The target is an ImmA/IrrE family metallo-endopeptidase from Halobacillus, possibly a single domain of it.

Target sequence: MFYQFTTLESHIHDLLISLSIQTPNQLAIENIAEQLNIRVYDWEHSSEAVIYKGINRIFLQKQLDREERWETFGHELGHILLHCGSQLNLPTRFVKYQEWKADNFALHFCVPTFMLLQMNLPFKKSQAITEVAFTFGVTSEFASQRLQHLEKQWLGLLADQSFSQRAYRSNQVGEKFENYE

Starting minibinder: MSEEKEELVERLARIFKGAFERRLIKKVEEYKEENPDANDEELEKFIEEQVEELKKIYQKMLEFLDAE

The predicted pose of the binder on its target:
Amino acid sequence: MFYQFTTLESHIHDLLISLSIQTPNQLAIENIAEQLNIRVYDWEHSSEAVIYKGINRIFLQKQLDREERWETFGHELGHILLHCGSQLNLPTRFVKYQEWKADNFALHFCVPTFMLLQMNLPFKKSQAITEVAFTFGVTSEFASQRLQHLEKQWLGLLADQSFSQRAYRSNQVGEKFENYE
Amino acid sequence: MSEEKEELVERLARIFKGAFERRLIKKVEEYKEENPDANDEELEKFIEEQVEELKKIYQKMLEFLDAE
């Protein structure tokens, strides 16, 4: 059975490969930010992504522990890469949508699918969560959410791939690409 | 002082665009969840307080960035 990447997962894969990042131990804020021309600051107030004088800047709250700092960087990077600026008088529903998109980006950026699929994860979810959290430097809650998303995506793909495998028995070769957004 | 106040708010909005508004909306939503019985006057007071706090924070951020 083949896992087929969503548009977001494919974009993140291409992005990380373009940065010469292929393994979890290469996921580092400073290197990623430098290559993307993003300035990162330690800040005593809430974390924020801003554009000032044409430069993308991420302010990270000083109180964040290592895992929270990584997750928060992913969230703010999502705002930069998926949302270029916001206008005043935004509806609350649109702000919640932007936050959801940034959270979803962070989930897939901080724990990239192409790296996650290379792991030999234990069948027990609690052990798998612990292993993902350690490997990617994220909290257990974050790892749990990531694995839940992967499981749901994979179950949907198994149903689709079963249909596609029957179609491929007619001697066609190809991948079916499905967008998730 | 009135002109100075208007100019600062307009500068912050122009420079930070929707970040200020997004943060304010998030704080208002949190307040409503924690205070489901709040009336409009209480909400308006909370909003005014948060606007003043956010202006101070973004002013500090702007000063930091200008000094960089």

All structures and binding outcomes here were computed, and none was measured.

The first step, I15T/F16K/L62I/L65V, ranked worse than the starting design. All four binder residues had rested on the target's strands: I15 and L62 on Y52, F16 on V50, and L65 on Y52, R57 and F59. The variant could not be placed reliably. Shorter or more polar side chains may have covered this surface poorly, though no single mutation could be blamed.

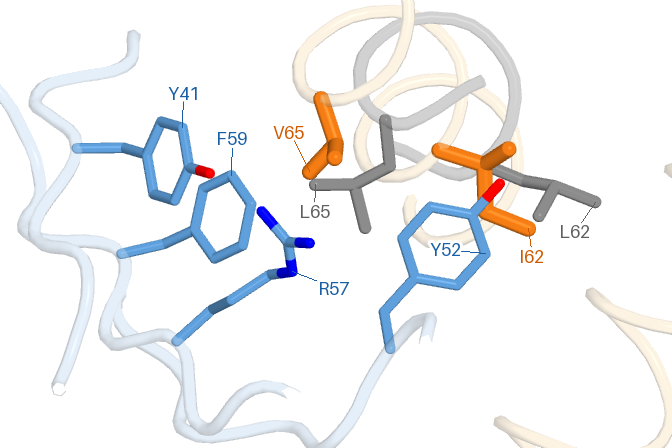
Binder mutations L65V and L62I with target Y41, Y52, R57 and F59; in close-ups, old side chains are gray, new ones orange and target residues blue. The close-ups each come from a single predicted structure, whose polar contacts are dashed; the text follows the consensus of the predictions, so the two can differ.

R22L/E68D lowered predicted affinity and left the binding mode uncertain. Binder R22 had formed salt bridges with target E48 and E99, while binder E68 paired with target R39 and R57 and hydrogen-bonded to Y41. Leucine cannot form salt bridges, and aspartate keeps the charge with less reach, so either could have contributed.

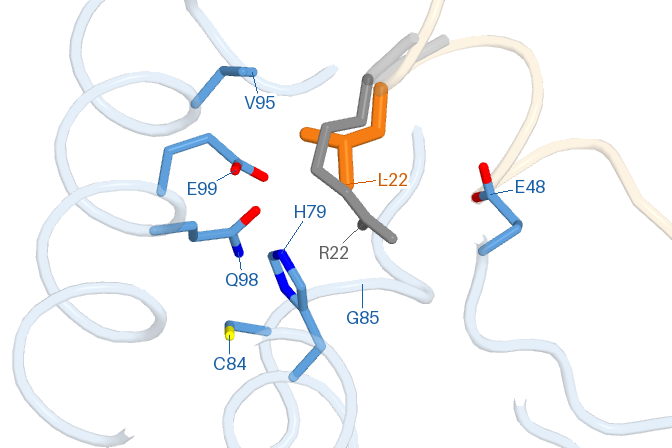
Binder R22L with target E48, H79, C84, G85, V95, Q98 and E99.

With E21D/R23M/I25M/L62F, the binder was less likely to bind, by the model. Its E21 had hydrogen-bonded to the backbone of the target's L88–L90 loop, and its R23 to the S47 backbone, alongside a salt bridge to E48. Binder I25 had lain against target T92 and V95, and L62 against Y52. No dependable structure emerged to show which loss mattered.

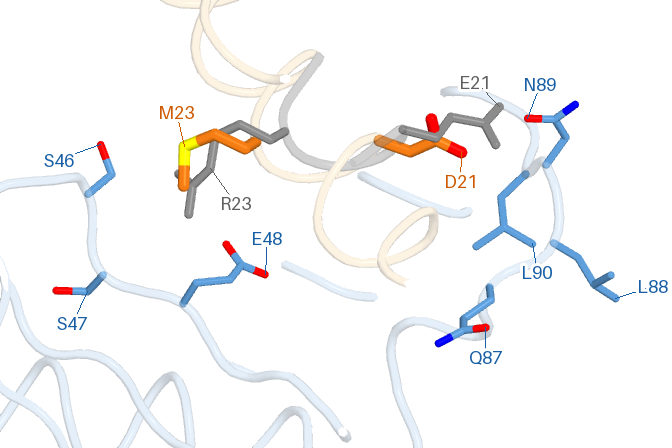
Binder E21D and R23M with target S46, S47, E48, Q87, L88, N89 and L90.

K17E/Y58H also ranked worse than the start. Binder K17 had only grazed target L88, whereas Y58, on the third helix, had hydrogen-bonded to target E48. The variant's placement was unresolved, so the charge reversal and the smaller, more polar ring both remained possible causes.

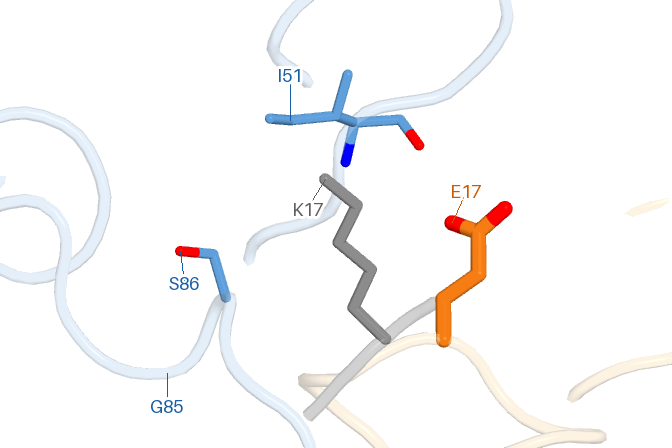
Binder K17E with target I51, G85 and S86.

Predicted affinity fell sharply with L65Y alone. The binder's leucine had sat among target Y52, R57 and F59, and with tyrosine no credible complex was found. The site probably had little room for a larger, rigid ring with a polar tip.

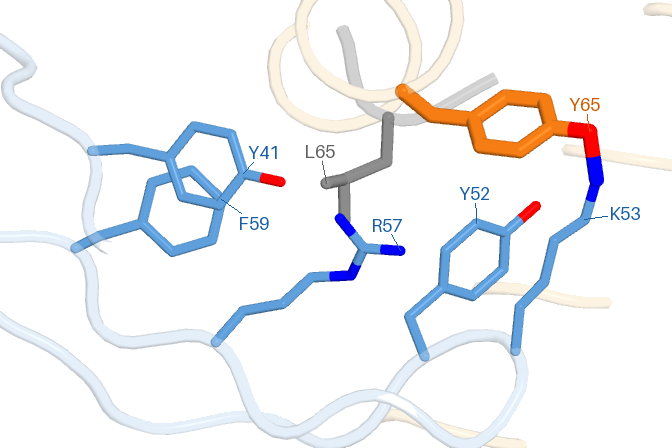
Binder L65Y with target Y41, Y52, K53, R57 and F59.

K26L ranked better and became the current lead. The lysine, on the binder's second helix, had made no consistent contact, while leucine settled against V95 and E99 on a target helix. The gain likely came from extending the nonpolar contact that neighboring binder I25 already made with V95.

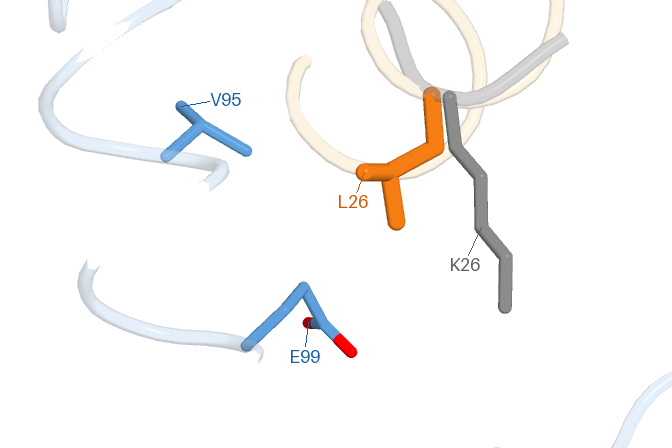
Binder K26L with target V95 and E99.

Against that lead, E21K/R22P/D66P/E68V lowered predicted affinity. The binder lost the hydrogen bonds from E21 to the target's N89 backbone and from D66 to Y52, along with the salt bridges of R22 and E68. The replacements made only glancing contact or none, and the prolines may also have strained their helices. New contacts elsewhere, including a salt bridge from binder E33 to target K96, evidently did not compensate.

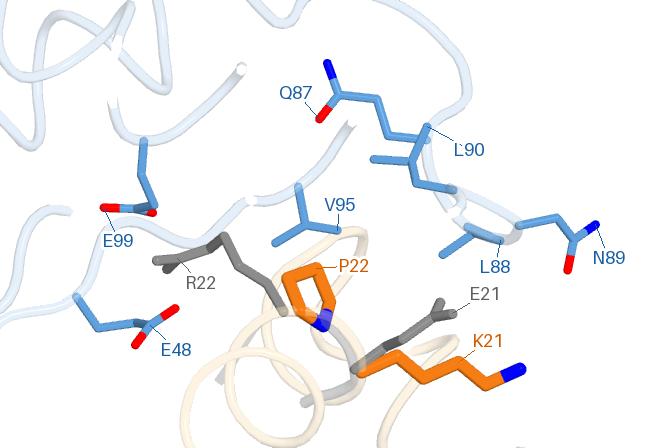
Binder R22P and E21K with target E48, Q87, L88, N89, L90, V95 and E99.

F16V/E68Y made the design far less likely to bind, by the model. Binder F16 had covered target V50, and E68 had engaged target R39, Y41 and R57. The variant had no trustworthy placement, but valine offers less surface and tyrosine lacks the charge to pair with arginines, so both were plausible liabilities.

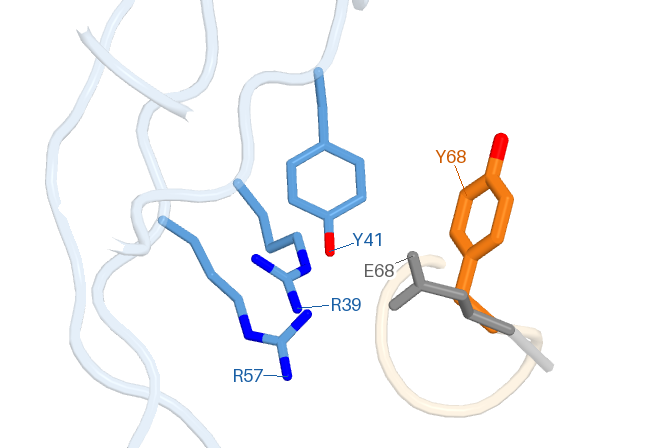
Binder E68Y with target R39, Y41 and R57.

Predicted affinity rose with K17G/E52A, which joined K26L in the current lead. Glycine in the binder's loop kept only a trace of the lysine's contact with target L88, and binder position 52 had no lasting contact before or after. Binder Y58 gained packing against target E48, but the contacts did not clearly explain the improvement. Glycine may have eased the turn, or alanine stabilized the third helix.

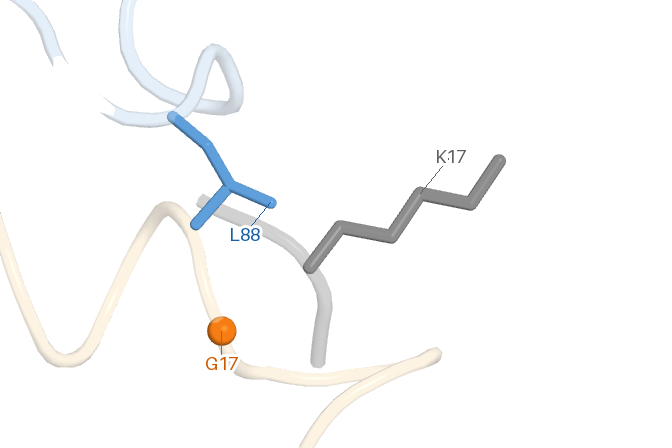
Binder K17G with target L88.

L8V/I15R/L26K/E29A ranked far worse, and the binder shifted on the target. Its position 15 left target Y52 and merely brushed E48, A49 and V95, while V8 came against Y52. Restoring lysine at binder position 26 undid the packing on target V95 and E99, and A29 gave up contact with T92 and a salt bridge to K96. Binder R22 also lost target E48 and H79. The damage was too widespread to assign to one mutation.

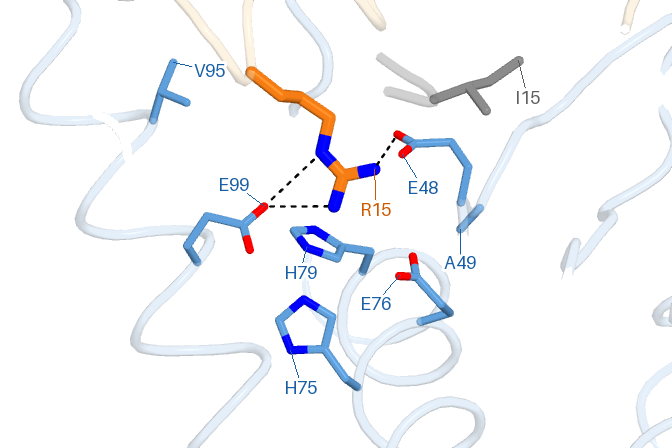
Binder I15R with target E48, A49, H75, E76, H79, V95 and E99, with the old binder laid onto the new pose.

The next step, E21L/I25Q, reduced predicted affinity. Binder L21 still touched target L88 but lacked the glutamate's hydrogen bond to the N89 backbone. Binder Q25 found the target's L90 backbone, yet gave up the isoleucine's packing on T92 and V95. Swapping the polar and nonpolar roles of these positions apparently suited the surface less well.

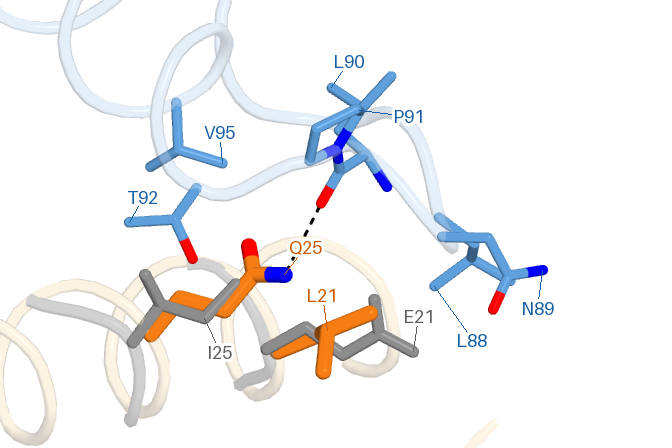
Binder I25Q and E21L with target L88, N89, L90, P91, T92 and V95.

R22V/R23I brought a steep fall in predicted affinity, with no reliable binding mode. In the current lead, both binder arginines had paired with target E48. R22 had also reached E99 and the G85 backbone, and R23 the S47 backbone. Short, branched hydrocarbons could replace none of these polar bonds, suggesting that this acidic region needed long, positively charged partners.

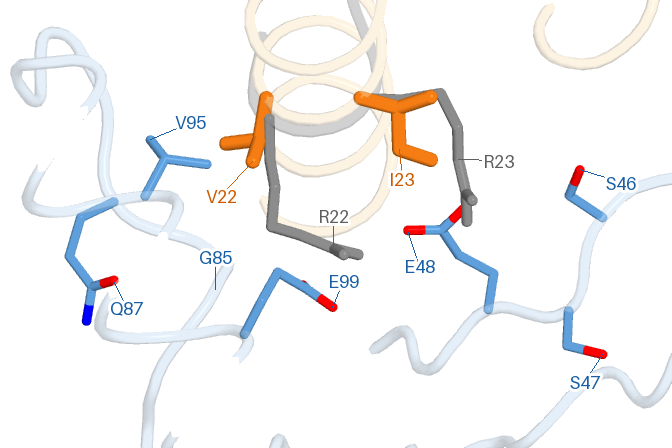
Binder R22V and R23I with target S46, S47, E48, G85, Q87, V95 and E99, with the variant laid onto the earlier design's pose.

F16A/E21K ranked below the current lead. Binder A16 no longer reached target V50. Binder K21 stayed on the target's loop, hydrogen-bonding to the L88 backbone in place of N89, while R22 lost its contact with G85. Uncovering V50 was a plausible cost, though it could not be separated from the charge reversal.

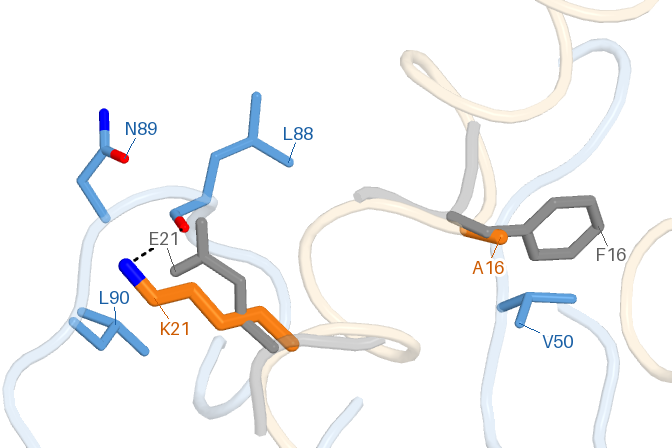
Binder E21K and F16A with target V50, L88, N89 and L90.

E3D/E29R was less likely to bind, by the model. Binder position 3 stayed clear of the target, but R29 put a positive charge beside target K96, where glutamate had made a salt bridge. Binder M61 also lost contact with target V50. Turning attraction into repulsion was the likelier cause.

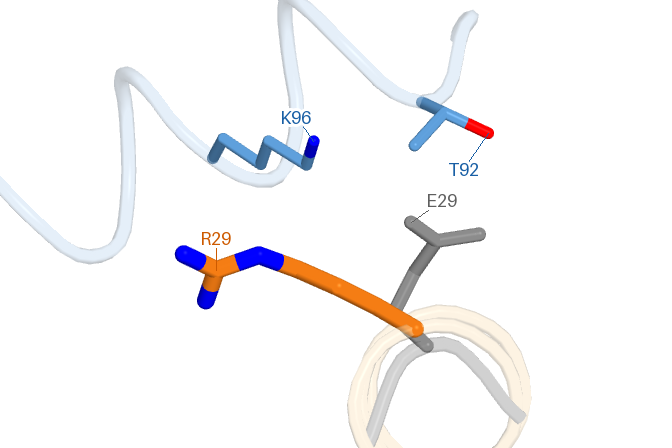
Binder E29R with target T92 and K96.

With R11L/E29N, predicted affinity dropped steeply. Binder L11 lost the arginine's hydrogen bond to target Y52, and N29 still lay against target T92 and K96 but without the salt bridge. This again pointed to a preference for an acid at binder position 29, although R11L may have shared the cost, and the contacts did not explain why it was so large.

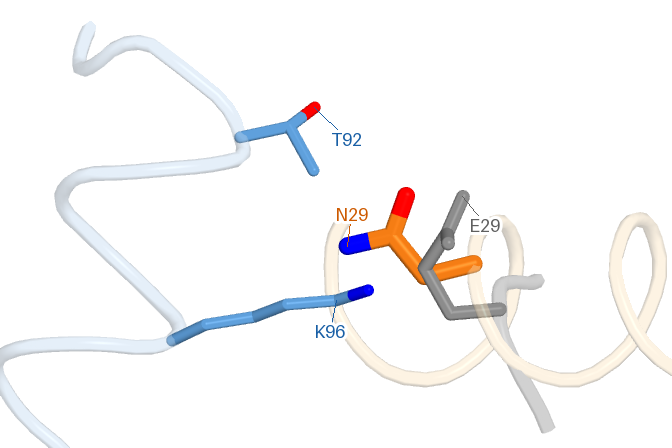
Binder E29N with target T92 and K96.

A13N/E33D/Y58F/K60E ranked better and became the current lead. Binder N13 just reached target L88, and D33 made no stable contact. Binder F58 kept its packing on target E48 without the tyrosine's hydrogen bond, while E60 gained a hydrogen bond to target H45 despite lying near the like-charged E44. Elsewhere, binder R22 exchanged its E48 salt bridge for hydrogen bonds to target Q87 and Q98. Binder F16 gained packing on target Y52, as R11 lost its bond there and E21 its packing on L88. The benefit could be credited only to the combination.

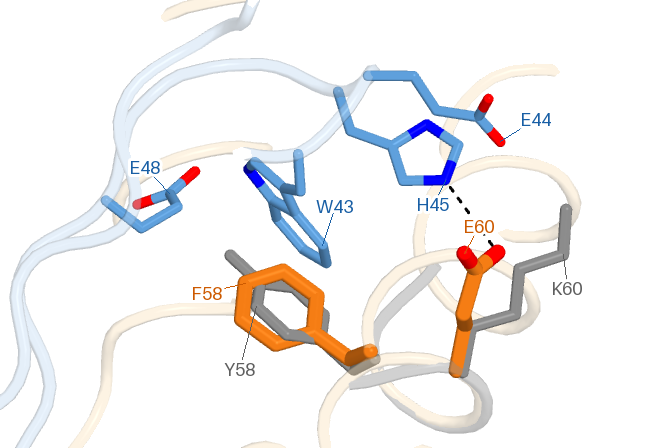
Binder K60E and Y58F with target W43, E44, H45 and E48.

That design, carrying A13N/K17G/K26L/E33D/E52A/Y58F/K60E, was the best overall. It ranked far better than the start, and its interface was predicted with confidence.

Final sequence: MSEEKEELVERLNRIFGGAFERRLILKVEEYKDENPDANDEELEKFIEEQVAELKKIFQEMLEFLDAE

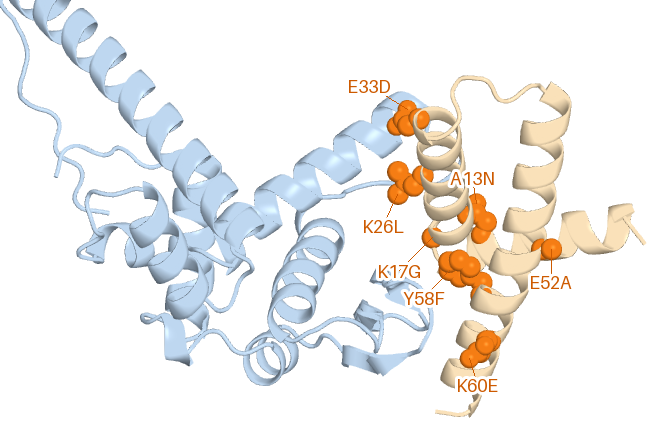
The whole final complex, with the target pale blue, the binder pale orange and side chains that differ from the start as orange spheres.

The predictions favored nonpolar cover for two parts of this target. The strand surface around Y41, W43, V50, Y52 and F59 took binder I15, F16, I57, M61, L62, F64 and L65, and the helix around T92 and V95 took binder I25 and L26. The evidence was cleanest for the two leucines, where single mutations favored leucine over lysine at 26 and over tyrosine at 65.

Around these patches, the predictions favored matched charges: binder R22 toward target E99, R23 toward E48, E29 toward K96, and E68 toward R39 and R57. Binder E21 supplied a hydrogen bond to the target's N89 backbone, and D66 engaged target Y52 and K53. At binder position 58, a ring without a hydroxyl was tolerated.

Changes to avoid, mostly inferred from combined mutations, were removing the binder's arginines at 22 and 23, replacing its acids at 21, 29 or 68, shrinking F16, making 15 or 25 polar, and putting proline in the contacting helices.